Designing a minibinder for a Leifsonia DUF6916 protein

How does a small protein grip a surface made largely of β-strands? This site on the DUF6916 domain-containing protein from Leifsonia mixes aromatic and aliphatic side chains with charges and exposed backbone. A binder has to cover the greasy parts while repaying the polar groups for the water they lose.

The target sequence: MTATHADWQSASGSEVRAMAPDGTGYTLRLVDVSPARVDNGWVAYTLRFESGADLPAEQQTYELVVGSIAEPVFLVPTGRTADGLALEAVFAQAAPTSPAPPPQKES

The 69-residue starting binder: GPINYSFYYRGRLIRVYIPKDQDKKKKHRKVFVEVEDGNEIREYEITAKAYPDHPDESFQLEQLALLLD

Predicted starting complex, target first:
Amino acid sequence: MTATHADWQSASGSEVRAMAPDGTGYTLRLVDVSPARVDNGWVAYTLRFESGADLPAEQQTYELVVGSIAEPVFLVPTGRTADGLALEAVFAQAAPTSPAPPPQKES
Amino acid sequence: GPINYSFYYRGRLIRVYIPKDQDKKKKHRKVFVEVEDGNEIREYEITAKAYPDHPDESFQLEQLALLLD
């Protein structure tokens, strides 16, 4: 089971362990989880991360671990910060089949 | 039918189509994307990462940020 938007929101602000494909471990911080957009039964959102200076400026899939979340996430460097890189991941997920409130009150 | 939806990303409307006639055992899917940028609509074929345990339930649009940088 992949993490949901709510799972990522609960982890926002936390340090995230990231393992590169070569086995090297890094620490990231999950700095933003965008509001979810729901369209045609799909939930779309973006995660933003920040790294230290030791993270390579490469787009690749990392195994991320934060709290109960453990899954591969493709990260794209999108800019530089004072301490390292800014990175993004873009997700789309089928809307839950359980009776979650629909996001009809968009603002 | 095909998976289709839209959302805004970096100020552009992104329309996404993922054909469902693809091999569900593969980790990647062919995805068609329309990007509205001012008065232009640009079309792209990209890949999305799917999860084999939940093949049509969650996707990462791996190349989207690259197209719009």
């Amino acid at each position: 089971m992949t993490a949901t938007h709510a799972d990522w929101q609960s982890a926002s602000g936390s340090e995230v362990r990231a393992m590169a494909p070569d086995g090297t471990g890094y620490t990231l911080r999950l700095v933003d989880v965008s509001p979810a957009r729901v369209d045609n039964g799909w939930v779309a959102y973006t995660l933003r991360f920040e790294s230290g200076a030791d993270l390579p400026a490469e787009q690749q899939t990392y195994e991320l671990v934060v709290g109960s979340i453990a899954e591969p996430v493709f990260l794209v460097p999108t800019g530089r910060t004072a301490d390292g890189l800014a990175l993004e991941a873009v997700f789309a997920q089928a809307a839950p089949t359980s009776p979650a409130p629909p996001p009809q009150k968009e603002s | 039918g095909p998976i289709n939806y839209s959302f805004y990303y970096r100020g552009r409307l992104i329309r996404v189509y993922i054909p469902k006639d693809q091999d569900k055992k593969k980790k990647h899917r062919k995805v068609f994307v329309e990007v509205e940028d001012g008065n232009e609509i640009r079309e792209y074929e990209i890949t999305a990462k799917a999860y084999p345990d939940h093949p049509d339930e969650s996707f990462q649009l791996e190349q989207l940020a690259l197209l719009l940088d």

Every structure and outcome here reflects a computed view of the interface, and none comes from a laboratory measurement. Each variant is compared with the baseline, the best design so far, and all substitutions are in the binder.

Does Y51→V push the predicted affinity up or down? Neither, it seems. The loop tyrosine lies against target T2 and P72 and hydrogen-bonds to target E71 and the P72 backbone. Valine keeps only the T2 contact. Elsewhere, binder R10 reaches target T78, while binder A65 and L66 leave target V76. The tyrosine's hydrogen bonds apparently bring little net benefit, and the baseline stays.

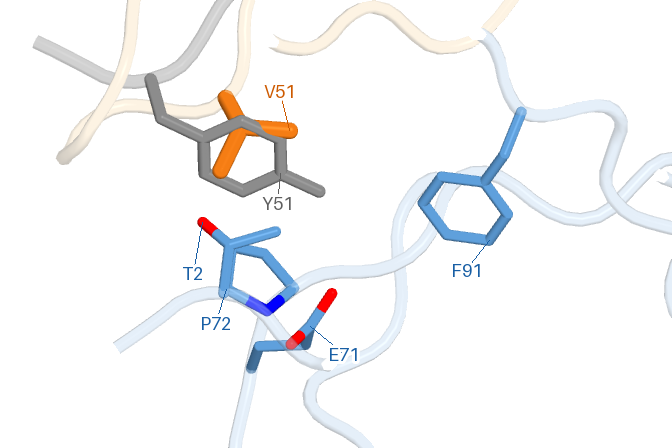
Y51→V, with the old side chain in gray, the new one in orange, and target T2, E71, P72 and F91 in blue. Dashes in these pictures mark polar contacts in a single prediction; only those that persist from model to model count as bonds in the text.

Where does D69→Q stand relative to the baseline? Level with it in predicted binding. The terminal aspartate only grazes target T78, whereas glutamine hydrogen-bonds to the backbone of target P77, and binder R10 again meets T78. A bond at a mobile chain end may barely repay the cost of ordering it. The variant is set aside.

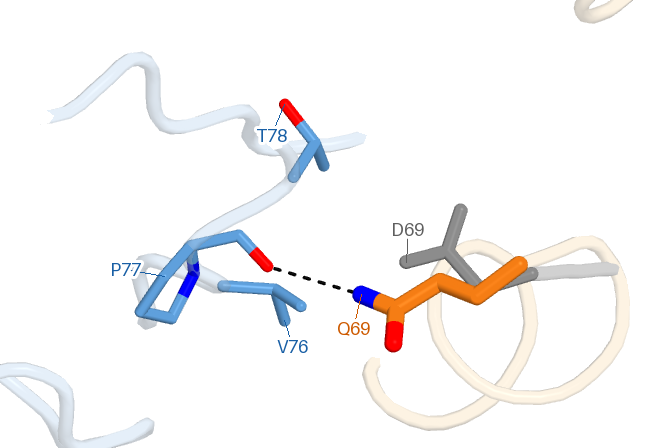
D69→Q beside target V76, P77 and T78.

Suppose the baseline acquires F59→N/E62→Y: which way does binding move? Sharply downward, by prediction. Binder F59, in the fifth strand, rests on target W42 and pairs backbones with target A92, while binder E62, in the following loop, lies against target F74. The variant cannot be placed reliably. Losing an aromatic partner for W42 is a plausible cause, but the two substitutions cannot be separated.

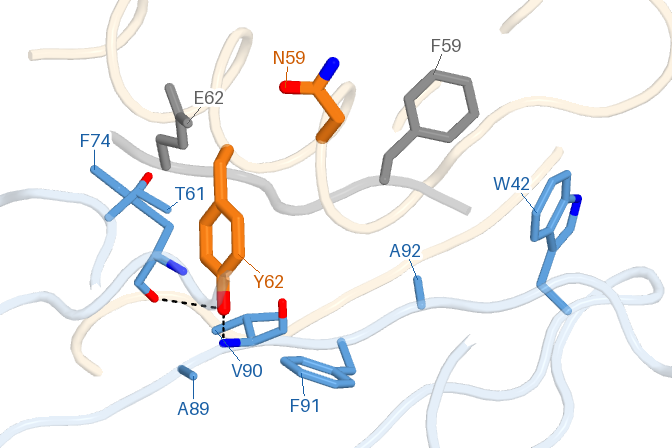
F59→N/E62→Y among target residues including W42, F74 and A92.

Does Y5→N raise or lower the expected affinity? It lowers it. This first-strand tyrosine contacts target D39, W42 and A92, and with asparagine the model finds no dependable arrangement. A short polar amide is probably a poor cover for a tryptophan and an alanine.

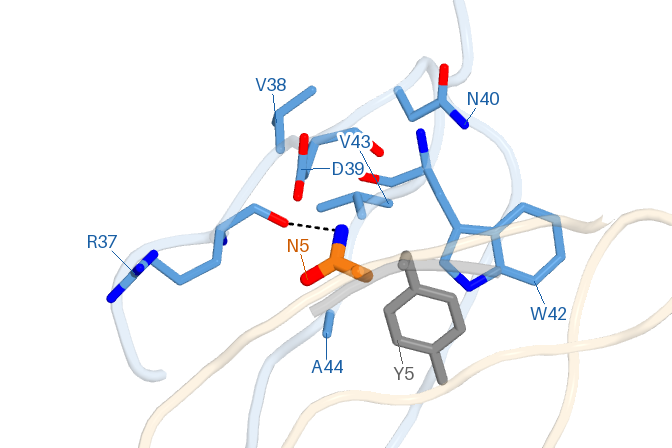
Y5→N near target residues including D39, N40, W42 and A44.

Is I3→P ahead of the baseline, behind it or level? Far behind in modelled binding. The isoleucine, early in the first strand, leans on target W42, and the variant's placement is uncertain. Proline lacks an amide hydrogen and restricts the backbone, so it may distort the strand just where binder N4 bonds to target N40.

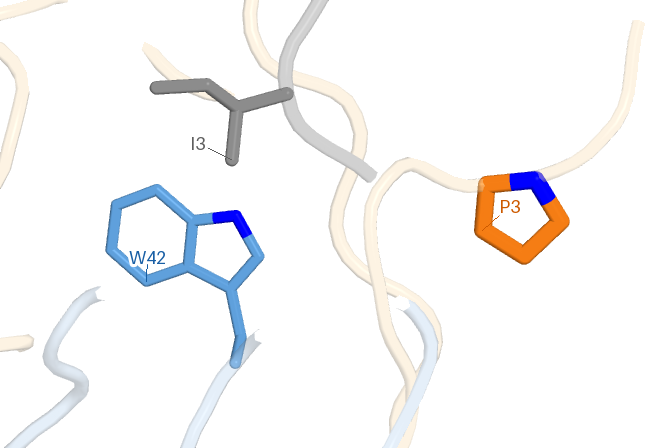
I3→P laid onto the earlier design's pose, beside target W42.

If we make F59→Y, where does predicted binding go? Steeply down. Phenylalanine supplies the contact with target W42 and the backbone bond to target A92, and with tyrosine no trustworthy complex emerges. The only addition is a hydroxyl, which may lack room or a partner. That reading also fits the earlier variant with polar asparagine here.

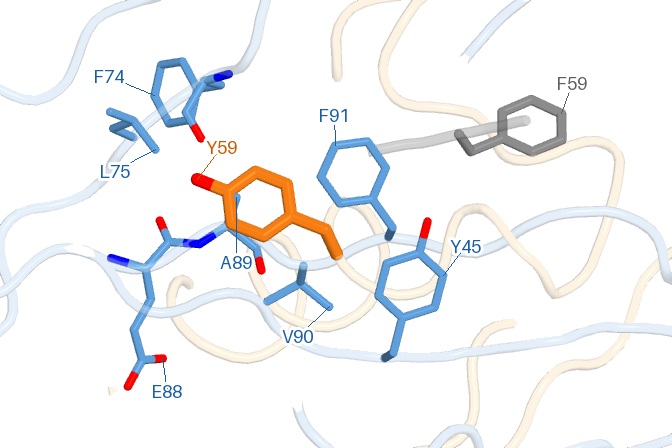
F59→Y laid onto the earlier design's pose, with target residues including F74, V90 and F91.

What do you expect from Y5→F, higher affinity or lower? Higher, the prediction says, and this becomes the baseline. The ring keeps target W42 and A92 and gives up target D39. Binder F7 and Y8 also leave target R37, and binder Y51 loses its bond to target E71. Lost contacts hardly explain a gain, but together with the asparagine result this suggests that position 5 prefers a plain hydrophobic ring, with no hydroxyl to strip of water.

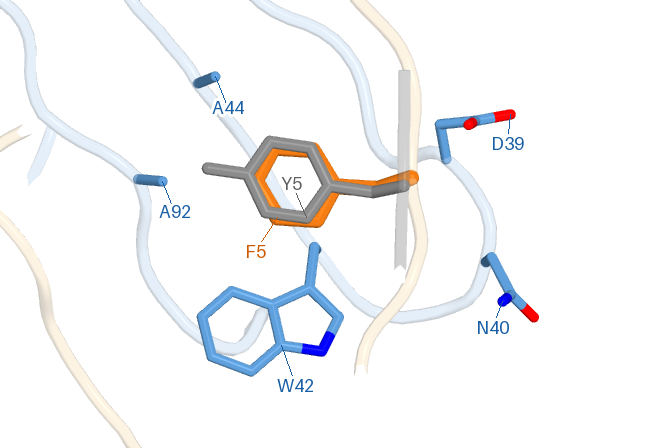
Y5→F with target D39, N40, W42, A44 and A92.

Where would you place F7→N/L61→R against this baseline? Far behind, as computed. Binder F7, in the first strand, covers target A44 and V90. Binder L61, in a loop, touches that same valine and bonds to its backbone. The variant has no well-defined position on the target. Both substitutions bring polar groups to a greasy patch, so either or both could be responsible.

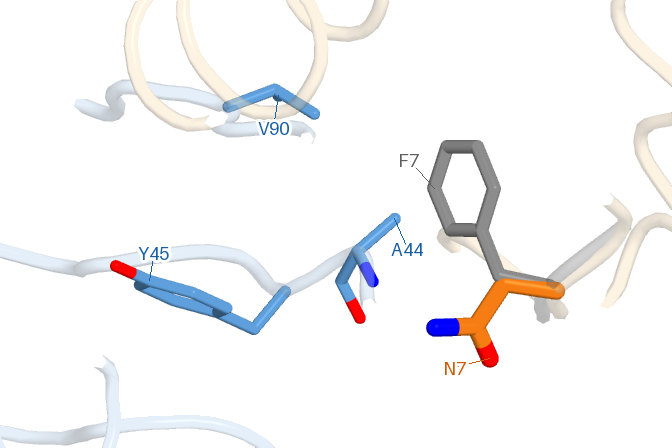
F7→N laid onto the earlier design's pose, near target A44, Y45 and V90.

Imagine N4→Y in the first strand: does binding shift? It is predicted to stay flat. Asparagine bonds to target N40 through both backbone and side chain, and tyrosine retains the backbone bond. The side-chain bond therefore looks dispensable. The baseline is unchanged.

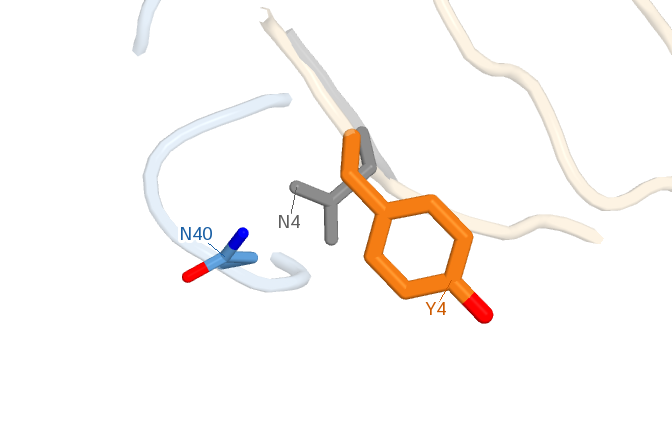
N4→Y beside target N40.

Does I3→W/S6→A strengthen or weaken modelled binding? Apparently neither, so the pair is not kept. Tryptophan leaves target W42 and merely brushes target N40, while alanine loses serine's side-chain bond to target D39 but holds the backbone one. Meanwhile binder I18 settles against W42 and binder K49 bonds to target T61, perhaps compensating. Isoleucine seems replaceable in this pairing, which supports a backbone explanation for the proline result.

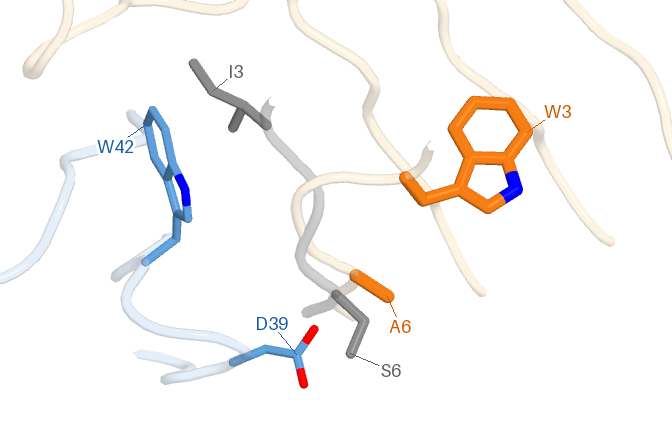
I3→W/S6→A with target D39 and W42.

How does E57→K compare with the baseline? About level in predicted affinity, and glutamate stays. Both loop residues make a backbone bond with target A94, and lysine also rests against it. Tolerance of a charge reversal suggests that the main chain does the work here.

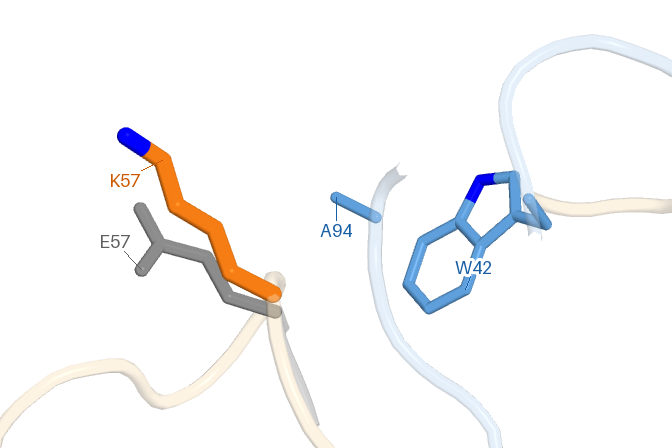
E57→K near target W42 and A94.

Were the baseline to take F7→W, which way would binding move? Probably nowhere, according to the model. Phenylalanine touches target A44 and V90, while tryptophan touches only A44. The larger ring seems to be accommodated without adding anything, and phenylalanine remains.

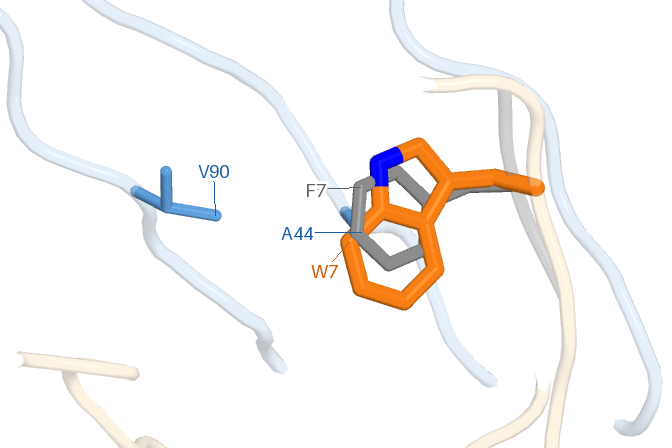
F7→W with target A44 and V90.

Does D56→I send the computed affinity up or down? In neither direction, it appears. The loop aspartate only skims target W42, while isoleucine lies against target A94. Binder H54 also touches target T2 and bonds to its backbone, and binder E57 meets W42. The added contacts bring no evident benefit, and aspartate stays.

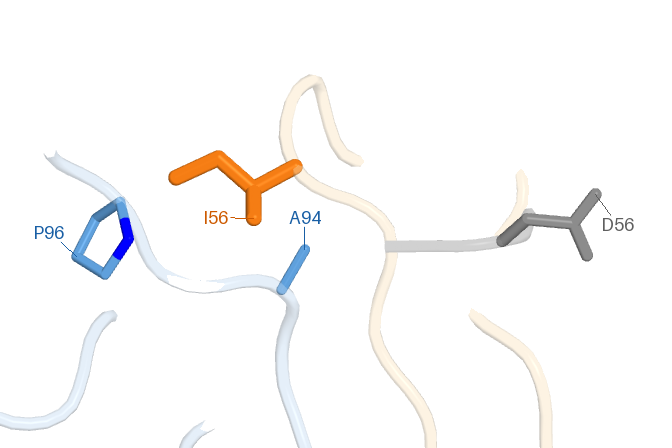
D56→I near target A94 and P96, with the old binder laid onto the new pose.

Where does I3→F/Q60→S stand against the baseline? Behind it in predicted binding. Binder Q60, in the fifth strand, bonds to the backbone of target P72 and F74 and lies against target V73, F74 and F91. Serine scarcely reaches the surface. Phenylalanine at position 3 leaves target W42, and binder L64 loses target V90. Binder F7, I18 and Y51 gain contacts with target R37, W42 and E71, respectively. Losing glutamine's reach is a reasonable suspect, though no variant isolates it.

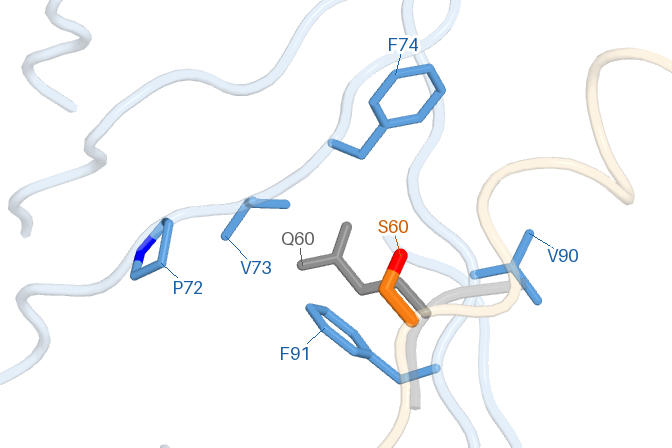
Q60→S with target P72, V73, F74, V90 and F91.

Suppose we make Y51→S: which way does binding move? Upward, by prediction, and this becomes the baseline. In the design carrying F5, the tyrosine only grazes target T2, E71, P72 and F91. Serine hydrogen-bonds to T2. Binder D53 also bonds to the backbone of target M1, binder E57 rests on target A94, and binder S58 bonds to target Q93. A small polar residue may let this loop settle closer. Valine, neutral on the earlier baseline, is also small but cannot make serine's bond.

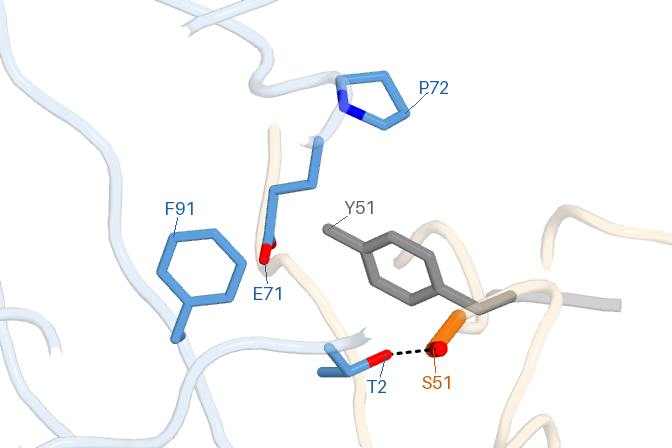
Y51→S with target T2, E71, P72 and F91.

Does L61→K push the expected affinity up or down? Down, by a wide margin. Leucine lies against target V90 and A92 and pairs backbones with V90, and with lysine the model cannot settle on a complex. Burying a charge on this greasy patch is probably costly, which also fits the earlier variant containing arginine here.

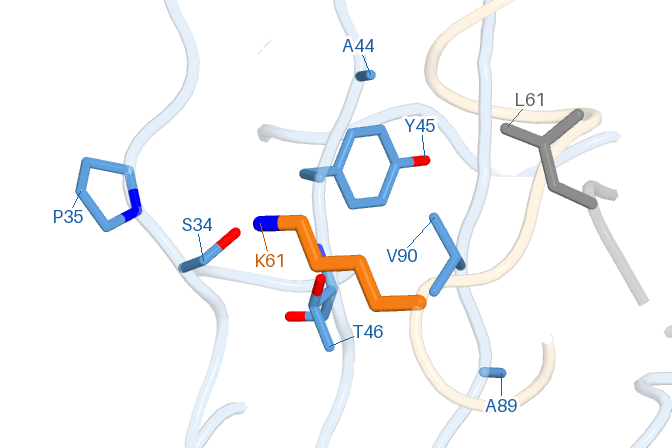
L61→K laid onto the earlier design's pose, with target residues including A44, T46 and V90.

Is A65→P/D69→Q ahead of the baseline, behind it or level? Ahead in modelled binding, and both substitutions are kept. The helix alanine touches only target V76, while proline reaches target V76, E88 and V90. Glutamine bonds to the backbone of target P77, where aspartate has no lasting contact. Binder L61 loses target A92. Since D69→Q alone is neutral on the starting design, proline's broader contact may be the larger contribution, but proline is never tested alone and the two could cooperate.

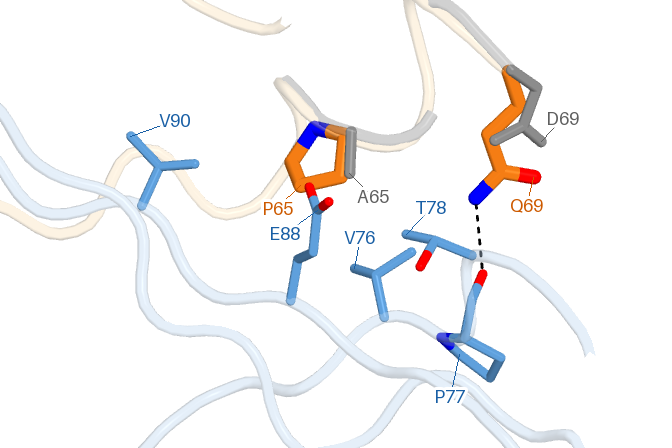
A65→P/D69→Q with target V76, P77, T78, E88 and V90.

The best design overall carries Y5→F/Y51→S/A65→P/D69→Q. It is predicted to bind far better than the start, with a confidently modelled interface.

Its sequence: GPINFSFYYRGRLIRVYIPKDQDKKKKHRKVFVEVEDGNEIREYEITAKASPDHPDESFQLEQLPLLLQ

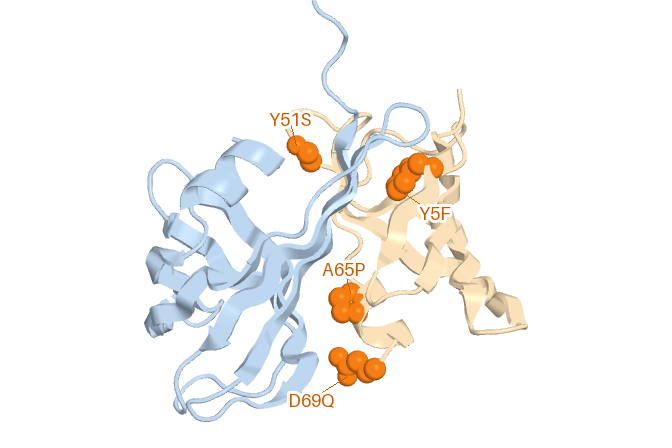
The final complex, with the target in pale blue, the binder in pale orange, and the side chains that differ from the start as orange spheres.

So what does this target want from a binder? The predictions favor hydrophobic cover for target W42, A44, V90 and A92: phenylalanine at binder positions 5 and 59, an aromatic ring at 7, and leucine at 61. Around that core, binder positions 4, 6, 57, 59 and 61 make backbone hydrogen bonds, and the side chains at 4 and 57 seem free to vary. The predictions also favor a small hydrogen-bonding residue at 51, probably glutamine's reach at 60, and proline at 65 together with glutamine at 69. They argue against proline at 3, a short polar residue at 5, a positive charge at 61, and even one added hydroxyl on the ring at 59.